The target is a DUF2283 domain-containing protein from Nocardia: MTGTPQHSFIGELTWDRRADAAYLAIASGEPGPRRAASTLPVENKDGELVAALDFASDGTLLGVELLDAATQLTAAMKSAAIDITDGRPAS

The starting antibody Fv, with VH and VL each numbered sequentially: VH: QVQLQQSGPRLVRPSQTLSLTCAISGDSVTSSGSSWSWIRQSPSRGLEWLGRTYGDDISDNEYAVSVKSRITVNPDTSRNQFTLQLNSVTPEDTALYYCARGRDGIPPGVFDYWGQGTLVTVSS VL: QSALTQPASVSGSPGQSITISCTGTSSDPNLILFLTWYQQHPDKAPKVLLYYASRRLSGVSSRFSGSKSGNTASLTISGLQAEDQADYHCSSLINNTTFVFGGGTKLTVL

Predicted starting complex, target first:
Amino acid sequence: MTGTPQHSFIGELTWDRRADAAYLAIASGEPGPRRAASTLPVENKDGELVAALDFASDGTLLGVELLDAATQLTAAMKSAAIDITDGRPAS
Amino acid sequence: QVQLQQSGPRLVRPSQTLSLTCAISGDSVTSSGSSWSWIRQSPSRGLEWLGRTYGDDISDNEYAVSVKSRITVNPDTSRNQFTLQLNSVTPEDTALYYCARGRDGIPPGVFDYWGQGTLVTVSS
Amino acid sequence: QSALTQPASVSGSPGQSITISCTGTSSDPNLILFLTWYQQHPDKAPKVLLYYASRRLSGVSSRFSGSKSGNTASLTISGLQAEDQADYHCSSLINNTTFVFGGGTKLTVL
């Protein structure tokens, strides 16, 4: 059975290698940018910041910050990620 | 490599408008995930963020409360640049002015590329 | 007054460790979490050292480390070198909209 991917709400995945940080954006289905109004940190058992969740002013999820990206990204994610270390590639 | 190149006059008289331009190479002023800021530095106040544009919709611009009534930051997509206009300047606006790229989303609150700086003197 | 307070100056001798503090006065719970450290040499623009209080950018020496406790972030420079003589600034993002900088700390290497 083939059809529309279940992941149509997954937006861009970007990776800044200098920061060792990645951003998995959630597509809104609406044109235009949404801005984070709040950010919720995610810490591991040792109190280290390993991720964060960004929410829009309406409370919807904007995306996920991954702060140990070289370790946290799967091979498929690394292959698909847009490298923004030195700026976005020309479209 | 992203580079920011500033231009504009270095001497401005009180009550006039200070205007500076920041030309961008290696990135786009409308690039998603980036924002474009003006920051100034003086001996008395240190570094001071003035405002930013996201490049496409100026209604989303954000400005520091201290200058909000006098500042405009305008993106120019056709020239891949953005400008600062600061109206009604006084000697208190004498400072070294920088443009900078900020990251929206990751890592937040980081200015990773800066222009070379422009020392603007406000004097009669 | 900035929402972030730094000492005006700090000094140390080559090979020592020194610490520069940055203390928040805002009620924003993320103020110290989102803290960025910059190094600025004379006549140069600031350069990022650490973000999220403690995370180093690639190419930044491991002699630079950051920590946080309560309302205070700390930048520690170990094995102090002459080229570390510079101004150091902390900054953060308040309410996801407003950037603030500390007053800056002048580090003198004796």

All structures and binding outcomes described here are computed predictions, not measurements.

VL R55, in CDR-L2, hydrogen-bonds to the backbone of target L49 and L67 and rests against L67. Is R to Y at position 55 an upgrade over the starting design, the first baseline?

No, it is a predicted downgrade, and the baseline stays. The mutant cannot be placed on the target with confidence, so its contacts are unknown. Tyrosine probably cannot reproduce the backbone hydrogen bonds of a long, flexible arginine.

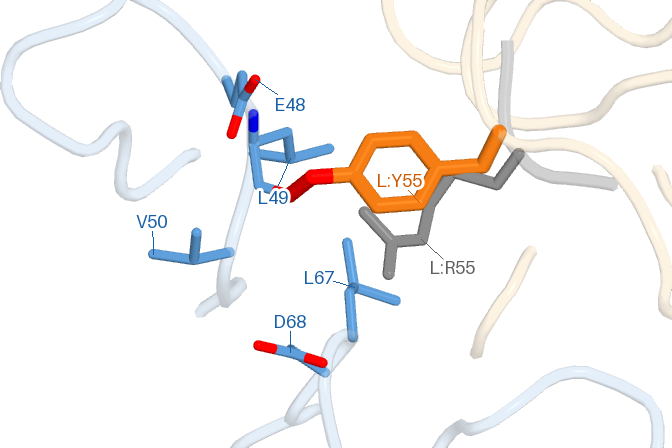
R to Y at VL position 55, with the old side chain in gray, the new one in orange, and target L49, L67 and their neighbours in blue. Each close-up shows one of several predicted models, with close polar atoms joined by dashes; the discussion ignores those that don't recur across predictions.

VL S58, in CDR-L2, lies against target R18 and shares a backbone-to-backbone hydrogen bond with it. Does the mutant with S to W at position 58 bind the target better or worse than the baseline?

Neither: predicted binding is about the same, and serine stays. Tryptophan keeps the same contacts with R18. A bond between backbones needs no particular side chain, which may be why the extra bulk matters so little.

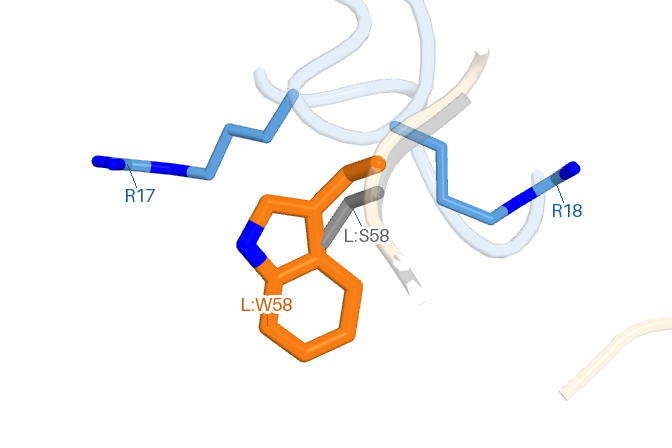
S to W at VL position 58, with target R17 and R18.

VH D104, in CDR-H3, only grazes target R35. In what direction, if any, does D to P at position 104 move binding?

Predicted binding stays put, as does the baseline. Proline brushes target I84. Elsewhere, VH D60 gains packing against target R35 and VH I106 against target A52 and L53, while hydrogen bonds to target R88, E65 and the L49 backbone are lost. These gains and losses may cancel.

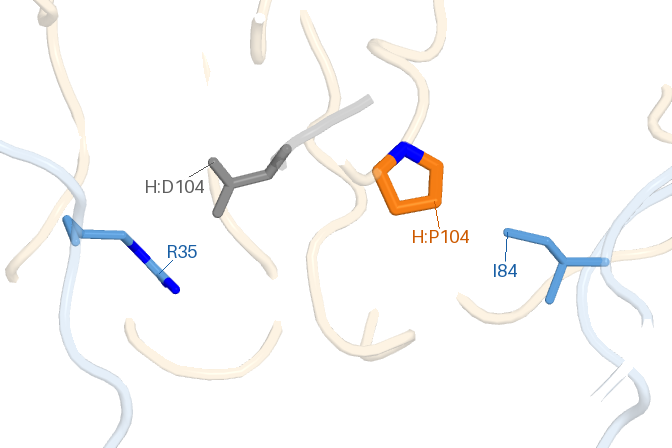
D to P at VH position 104, with target R35 and I84.

Consider F to Y at position 34 of VL, in CDR-L1, where phenylalanine sits against target T39. Does it raise, lower or preserve binding?

It lowers predicted binding, so phenylalanine stays. No reliable bound structure emerges to explain the loss. Tyrosine adds only a hydroxyl, which may lack room or a hydrogen-bond partner here.

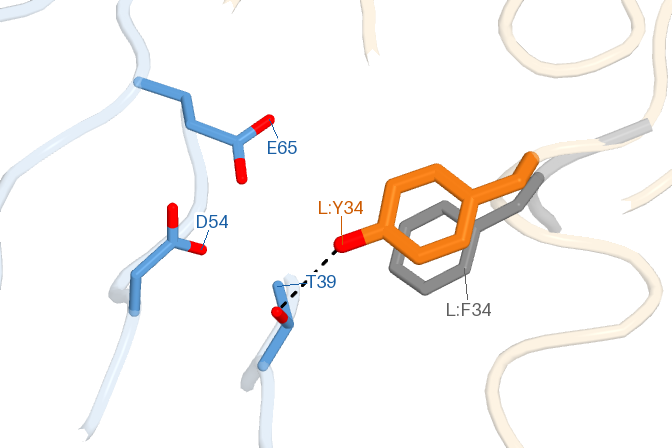
F to Y at VL position 34, with target T39, D54 and E65.

Would the binder hold on more firmly with R to W at position 55 of VL, replacing the arginine that bonds to the backbone of target L49 and L67?

No, it is predicted to hold far less firmly, and arginine stays. The modelled complex is too uncertain to show contacts. Tyrosine and tryptophan both lose here, suggesting that an aromatic ring is a poor stand-in for arginine's reach, charge and hydrogen-bond donors.

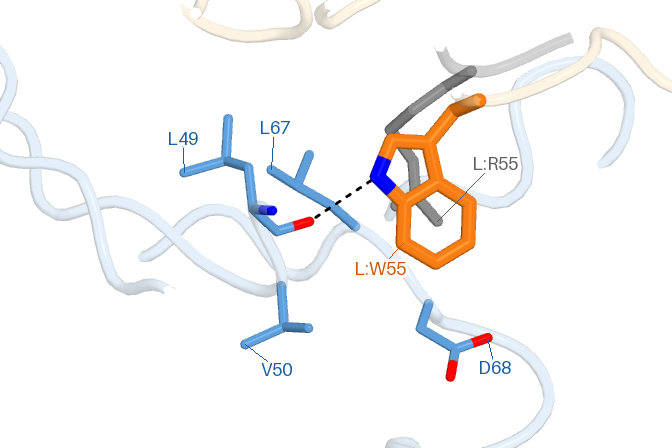
R to W at VL position 55, with target L49, V50, L67 and D68.

VL Y51, a framework residue, leans on target A19 and hydrogen-bonds to its backbone. Is Y to D at position 51 an improvement over the baseline?

No, it is a predicted step backward and is dropped. Where this mutant sits on the target is unclear. Aspartate is probably too short to reach the same backbone, and it puts a charge where a ring covered a nonpolar alanine.

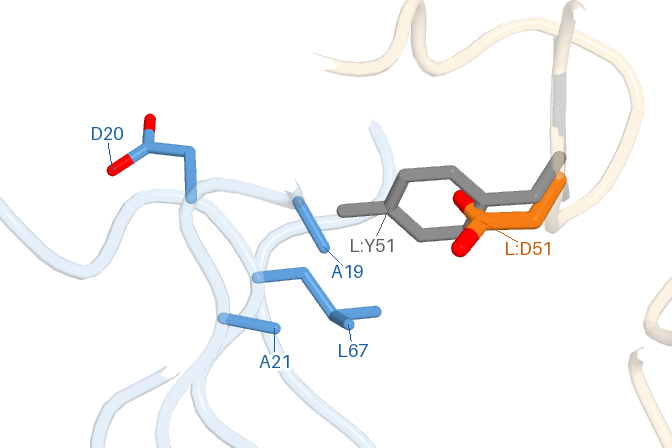
Y to D at VL position 51, with target A19, D20, A21 and L67.

VL N96, in CDR-L3, lies along target A36, A37 and S38 and hydrogen-bonds to T39. Is N to V at position 96 an upgrade?

No, the prediction is a downgrade, and asparagine stays. Valine retains only the packing against A37. Its side chain cannot hydrogen-bond, so the loss likely reflects the missing link to T39 and a poorer fit along this strand.

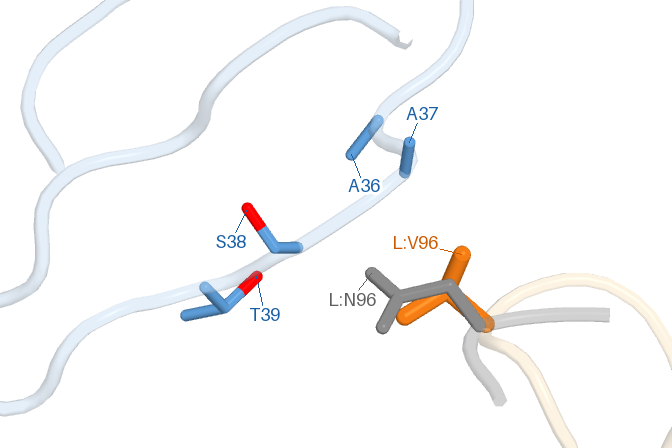
N to V at VL position 96, with target A36, A37, S38 and T39.

VH S31, in CDR-H1, makes only glancing contact with target R88. Does the mutant with S to T at position 31 bind better or worse than the baseline?

Neither: computed binding is about the same, and the substitution is not kept. Threonine packs against R88 and VH P108 settles against target E65, but VH S32 loses a hydrogen bond to R88. The trade appears roughly even.

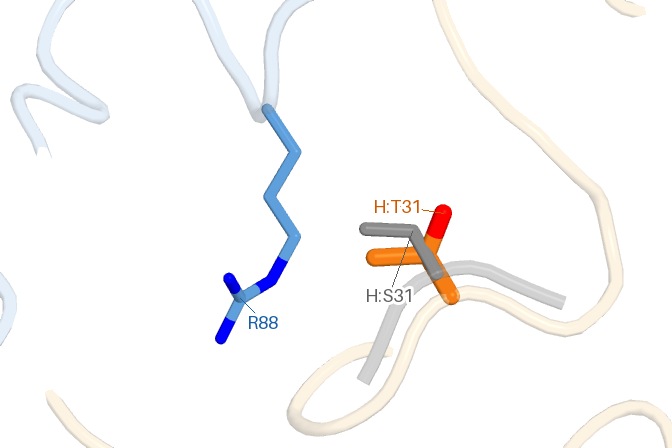
S to T at VH position 31, with target R88.

VH P108, in CDR-H3, just reaches target E65. Which way, if any, does P to K at position 108 move binding?

Upward, by a large predicted margin, and this mutant becomes the baseline. Lysine forms salt bridges with target D54 and E65. New hydrogen bonds also run from VH D27, R101 and R103 to the target backbone at R88, D86 and I84, respectively. The likeliest reason is that a long, positive side chain complements an acidic patch that proline cannot engage electrostatically. Removing proline may also let the loop adjust.

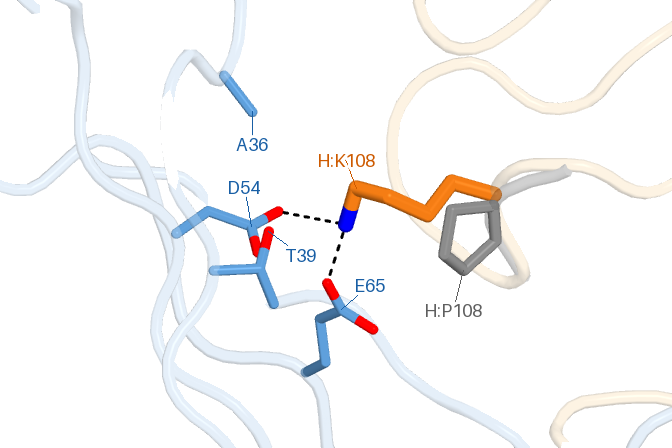
P to K at VH position 108, with target A36, T39, D54 and E65.

VH G105, also in CDR-H3, skims target Y23, D54 and E65. Would G to W at position 105 give a firmer hold than the new baseline?

Yes, the modelled hold is firmer, and W105 joins K108 in the baseline. Tryptophan lies against target T14, Y23 and A25. Its broad ring covers surface that glycine cannot, which probably outweighs the loss of VL L33's packing against target L49 and VL N96's hydrogen bond to the target A37 backbone.

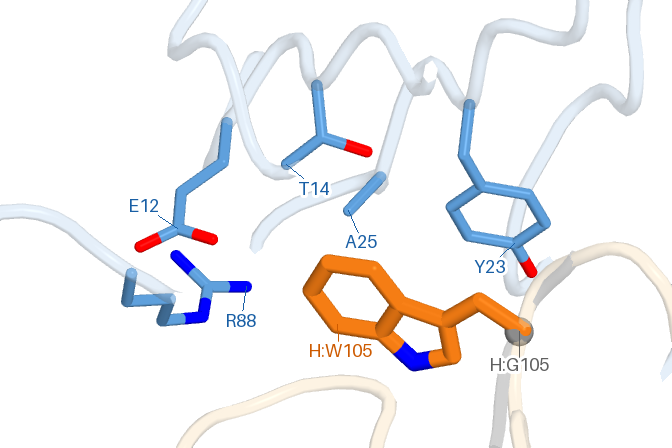
G to W at VH position 105, with target T14, Y23, A25 and nearby residues.

VH Y54, in CDR-H2, rests against target R35. Is Y to F at position 54 an improvement?

No, it is predicted to be on par, so tyrosine stays. Phenylalanine rests against R35 too, suggesting that the hydroxyl contributes little. VL L33 regains its contact with target L49, while VH D60 loses its salt bridge to target R35.

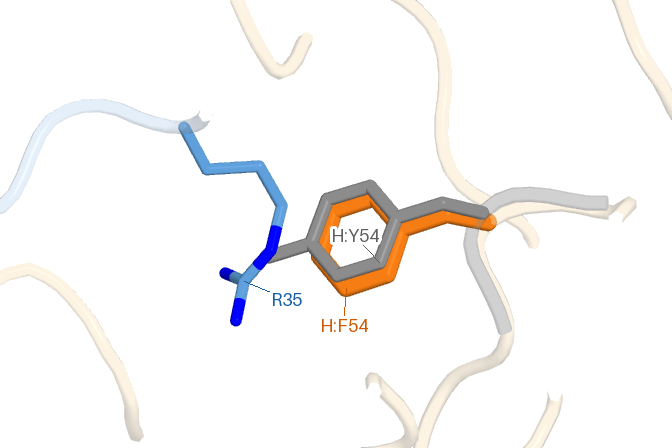
Y to F at VH position 54, with target R35.

VH G33, in CDR-H1, has only slight contact with target R88. Is G to D at position 33 an upgrade over the baseline?

Yes, it is a predicted upgrade, carried forward with W105 and K108. Aspartate forms a salt bridge with R88 and packs against target I84, and the charge pairing plausibly drives the gain. The surroundings shift as well. VH S31 and S32 give up contacts with R88, VH G26 gains a backbone hydrogen bond with target G87, VH Y54 moves from target R35 to R34, and VH R52 comes near the like-charged R35.

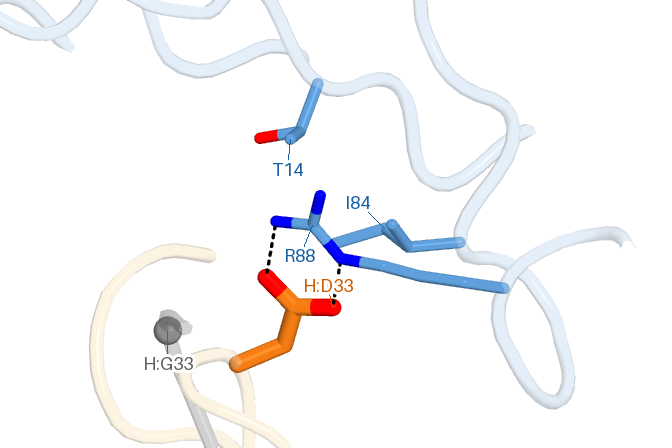
G to D at VH position 33, with target T14, I84 and R88.

VH D57, in CDR-H2, scarcely meets target R34. With D to E at position 57, does the mutant bind the target better or worse than the baseline?

Neither: the prediction is about the same, and the baseline stands. Glutamate offers the same charge with more reach but still only grazes R34, so the added length seems to go unused.

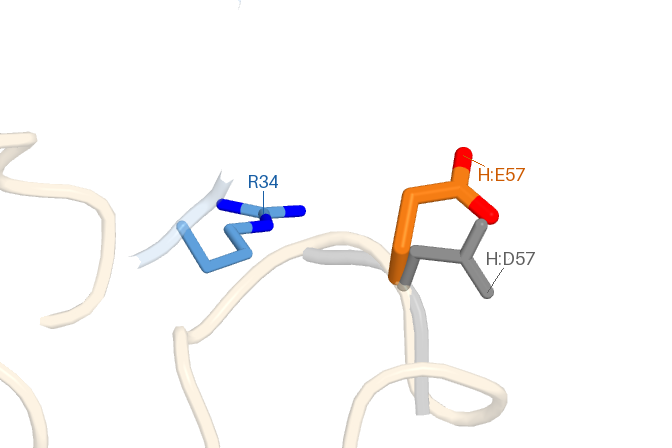
D to E at VH position 57, with target R34.

VH R101, in CDR-H3, sits close to the like charge of target R18 and hydrogen-bonds to the backbone of target T85 and D86. In what direction, if any, does R to T at position 101 move binding?

Sharply downward in the prediction, so arginine stays. Threonine makes no lasting contact with the target. Among other shifts, VH V2 loses its packing against target D86, VH G26 loses its bond to target G87, and VH D33 ends up near the like-charged target E12. Arginine seems to pin down the target's T85 to G87 stretch, a benefit that likely exceeds any repulsion from R18.

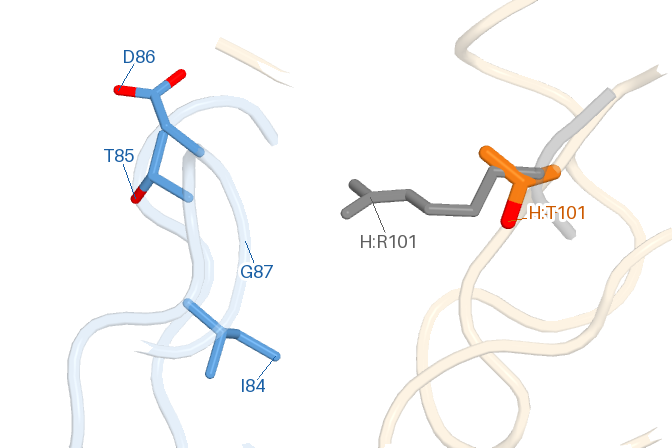
R to T at VH position 101, with target I84, T85, D86 and G87.

Consider D to S at position 57 of VH, where aspartate lightly brushes target R34. Does it raise, lower or preserve binding?

It preserves predicted binding, and the baseline is unchanged. Serine's contact with R34 is just as faint. Since aspartate, glutamate and serine fare alike, this position appears too peripheral for charge or modest size changes to matter.

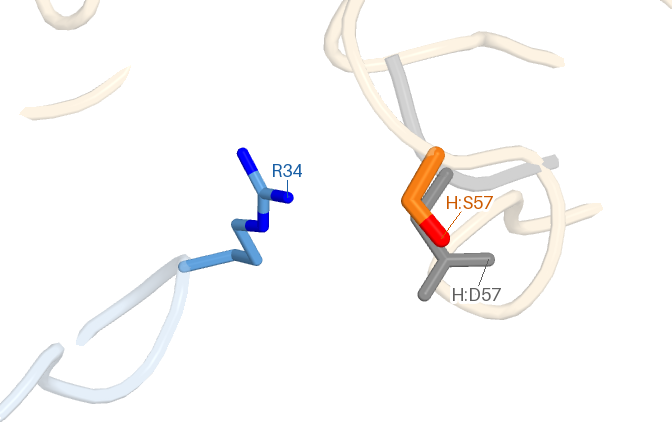
D to S at VH position 57, with target R34.

VH D56, in CDR-H2, forms a salt bridge with target R34. Would the binder hold on more firmly with D to Q at position 56?

No, it is expected to hold about as firmly as before, and aspartate stays. Glutamine has no stable target contact, so the bridge is lost at little apparent cost. VH D60 also pairs with R34 in the baseline and may make D56 dispensable.

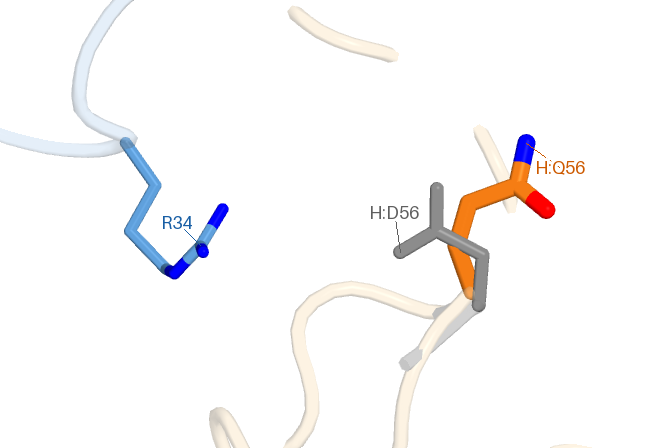
D to Q at VH position 56, with target R34.

Which design comes out best overall?

It is the one with three VH substitutions: P to K at position 108, G to W at position 105 and G to D at position 33. It is predicted to bind far better than the starting design, and its interface is modelled with confidence.

Its sequence: VH: QVQLQQSGPRLVRPSQTLSLTCAISGDSVTSSDSSWSWIRQSPSRGLEWLGRTYGDDISDNEYAVSVKSRITVNPDTSRNQFTLQLNSVTPEDTALYYCARGRDWIPKGVFDYWGQGTLVTVSS VL: QSALTQPASVSGSPGQSITISCTGTSSDPNLILFLTWYQQHPDKAPKVLLYYASRRLSGVSSRFSGSKSGNTASLTISGLQAEDQADYHCSSLINNTTFVFGGGTKLTVL

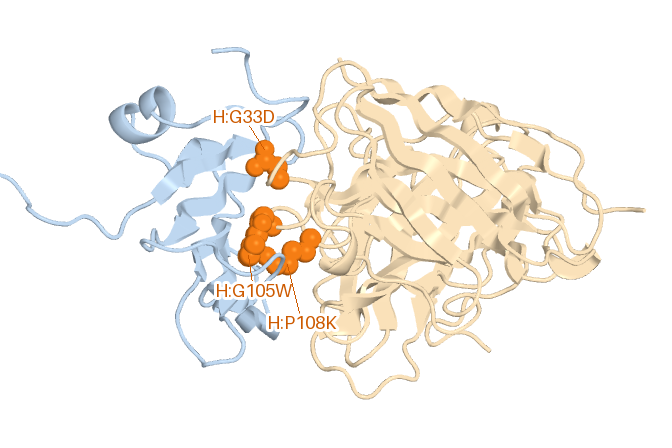
The whole final complex, with the target in pale blue, the binder in pale orange and the side chains that differ from the start as orange spheres.

What does this target want from a binder?

The predictions favor complementary side chains where the binder otherwise only just reaches the target. That means a long positive residue at VH 108 for target D54 and E65, an acidic one at VH 33 for target R88, and a large aromatic at VH 105. In the final complex, VH W105 lies against target Y23, R34, R35, A36 and L62, with Y23 the only one of its first partners that it keeps.

They also favor keeping side chains that hydrogen-bond to the target's backbone: arginine at VH 101 for T85 and D86, arginine at VL 55 for L49 and L67, and tyrosine at VL 51 for A19. Around target T39, they prefer the polar asparagine at VL 96 and the plain phenylalanine ring at VL 34.

The changes they disfavor are aromatics at VL 55, threonine at VH 101, aspartate at VL 51, valine at VL 96 and an added hydroxyl at VL 34. VH 31, 54, 56, 57 and 104 and VL 58 tolerate the substitutions tried, but show no predicted gain from them.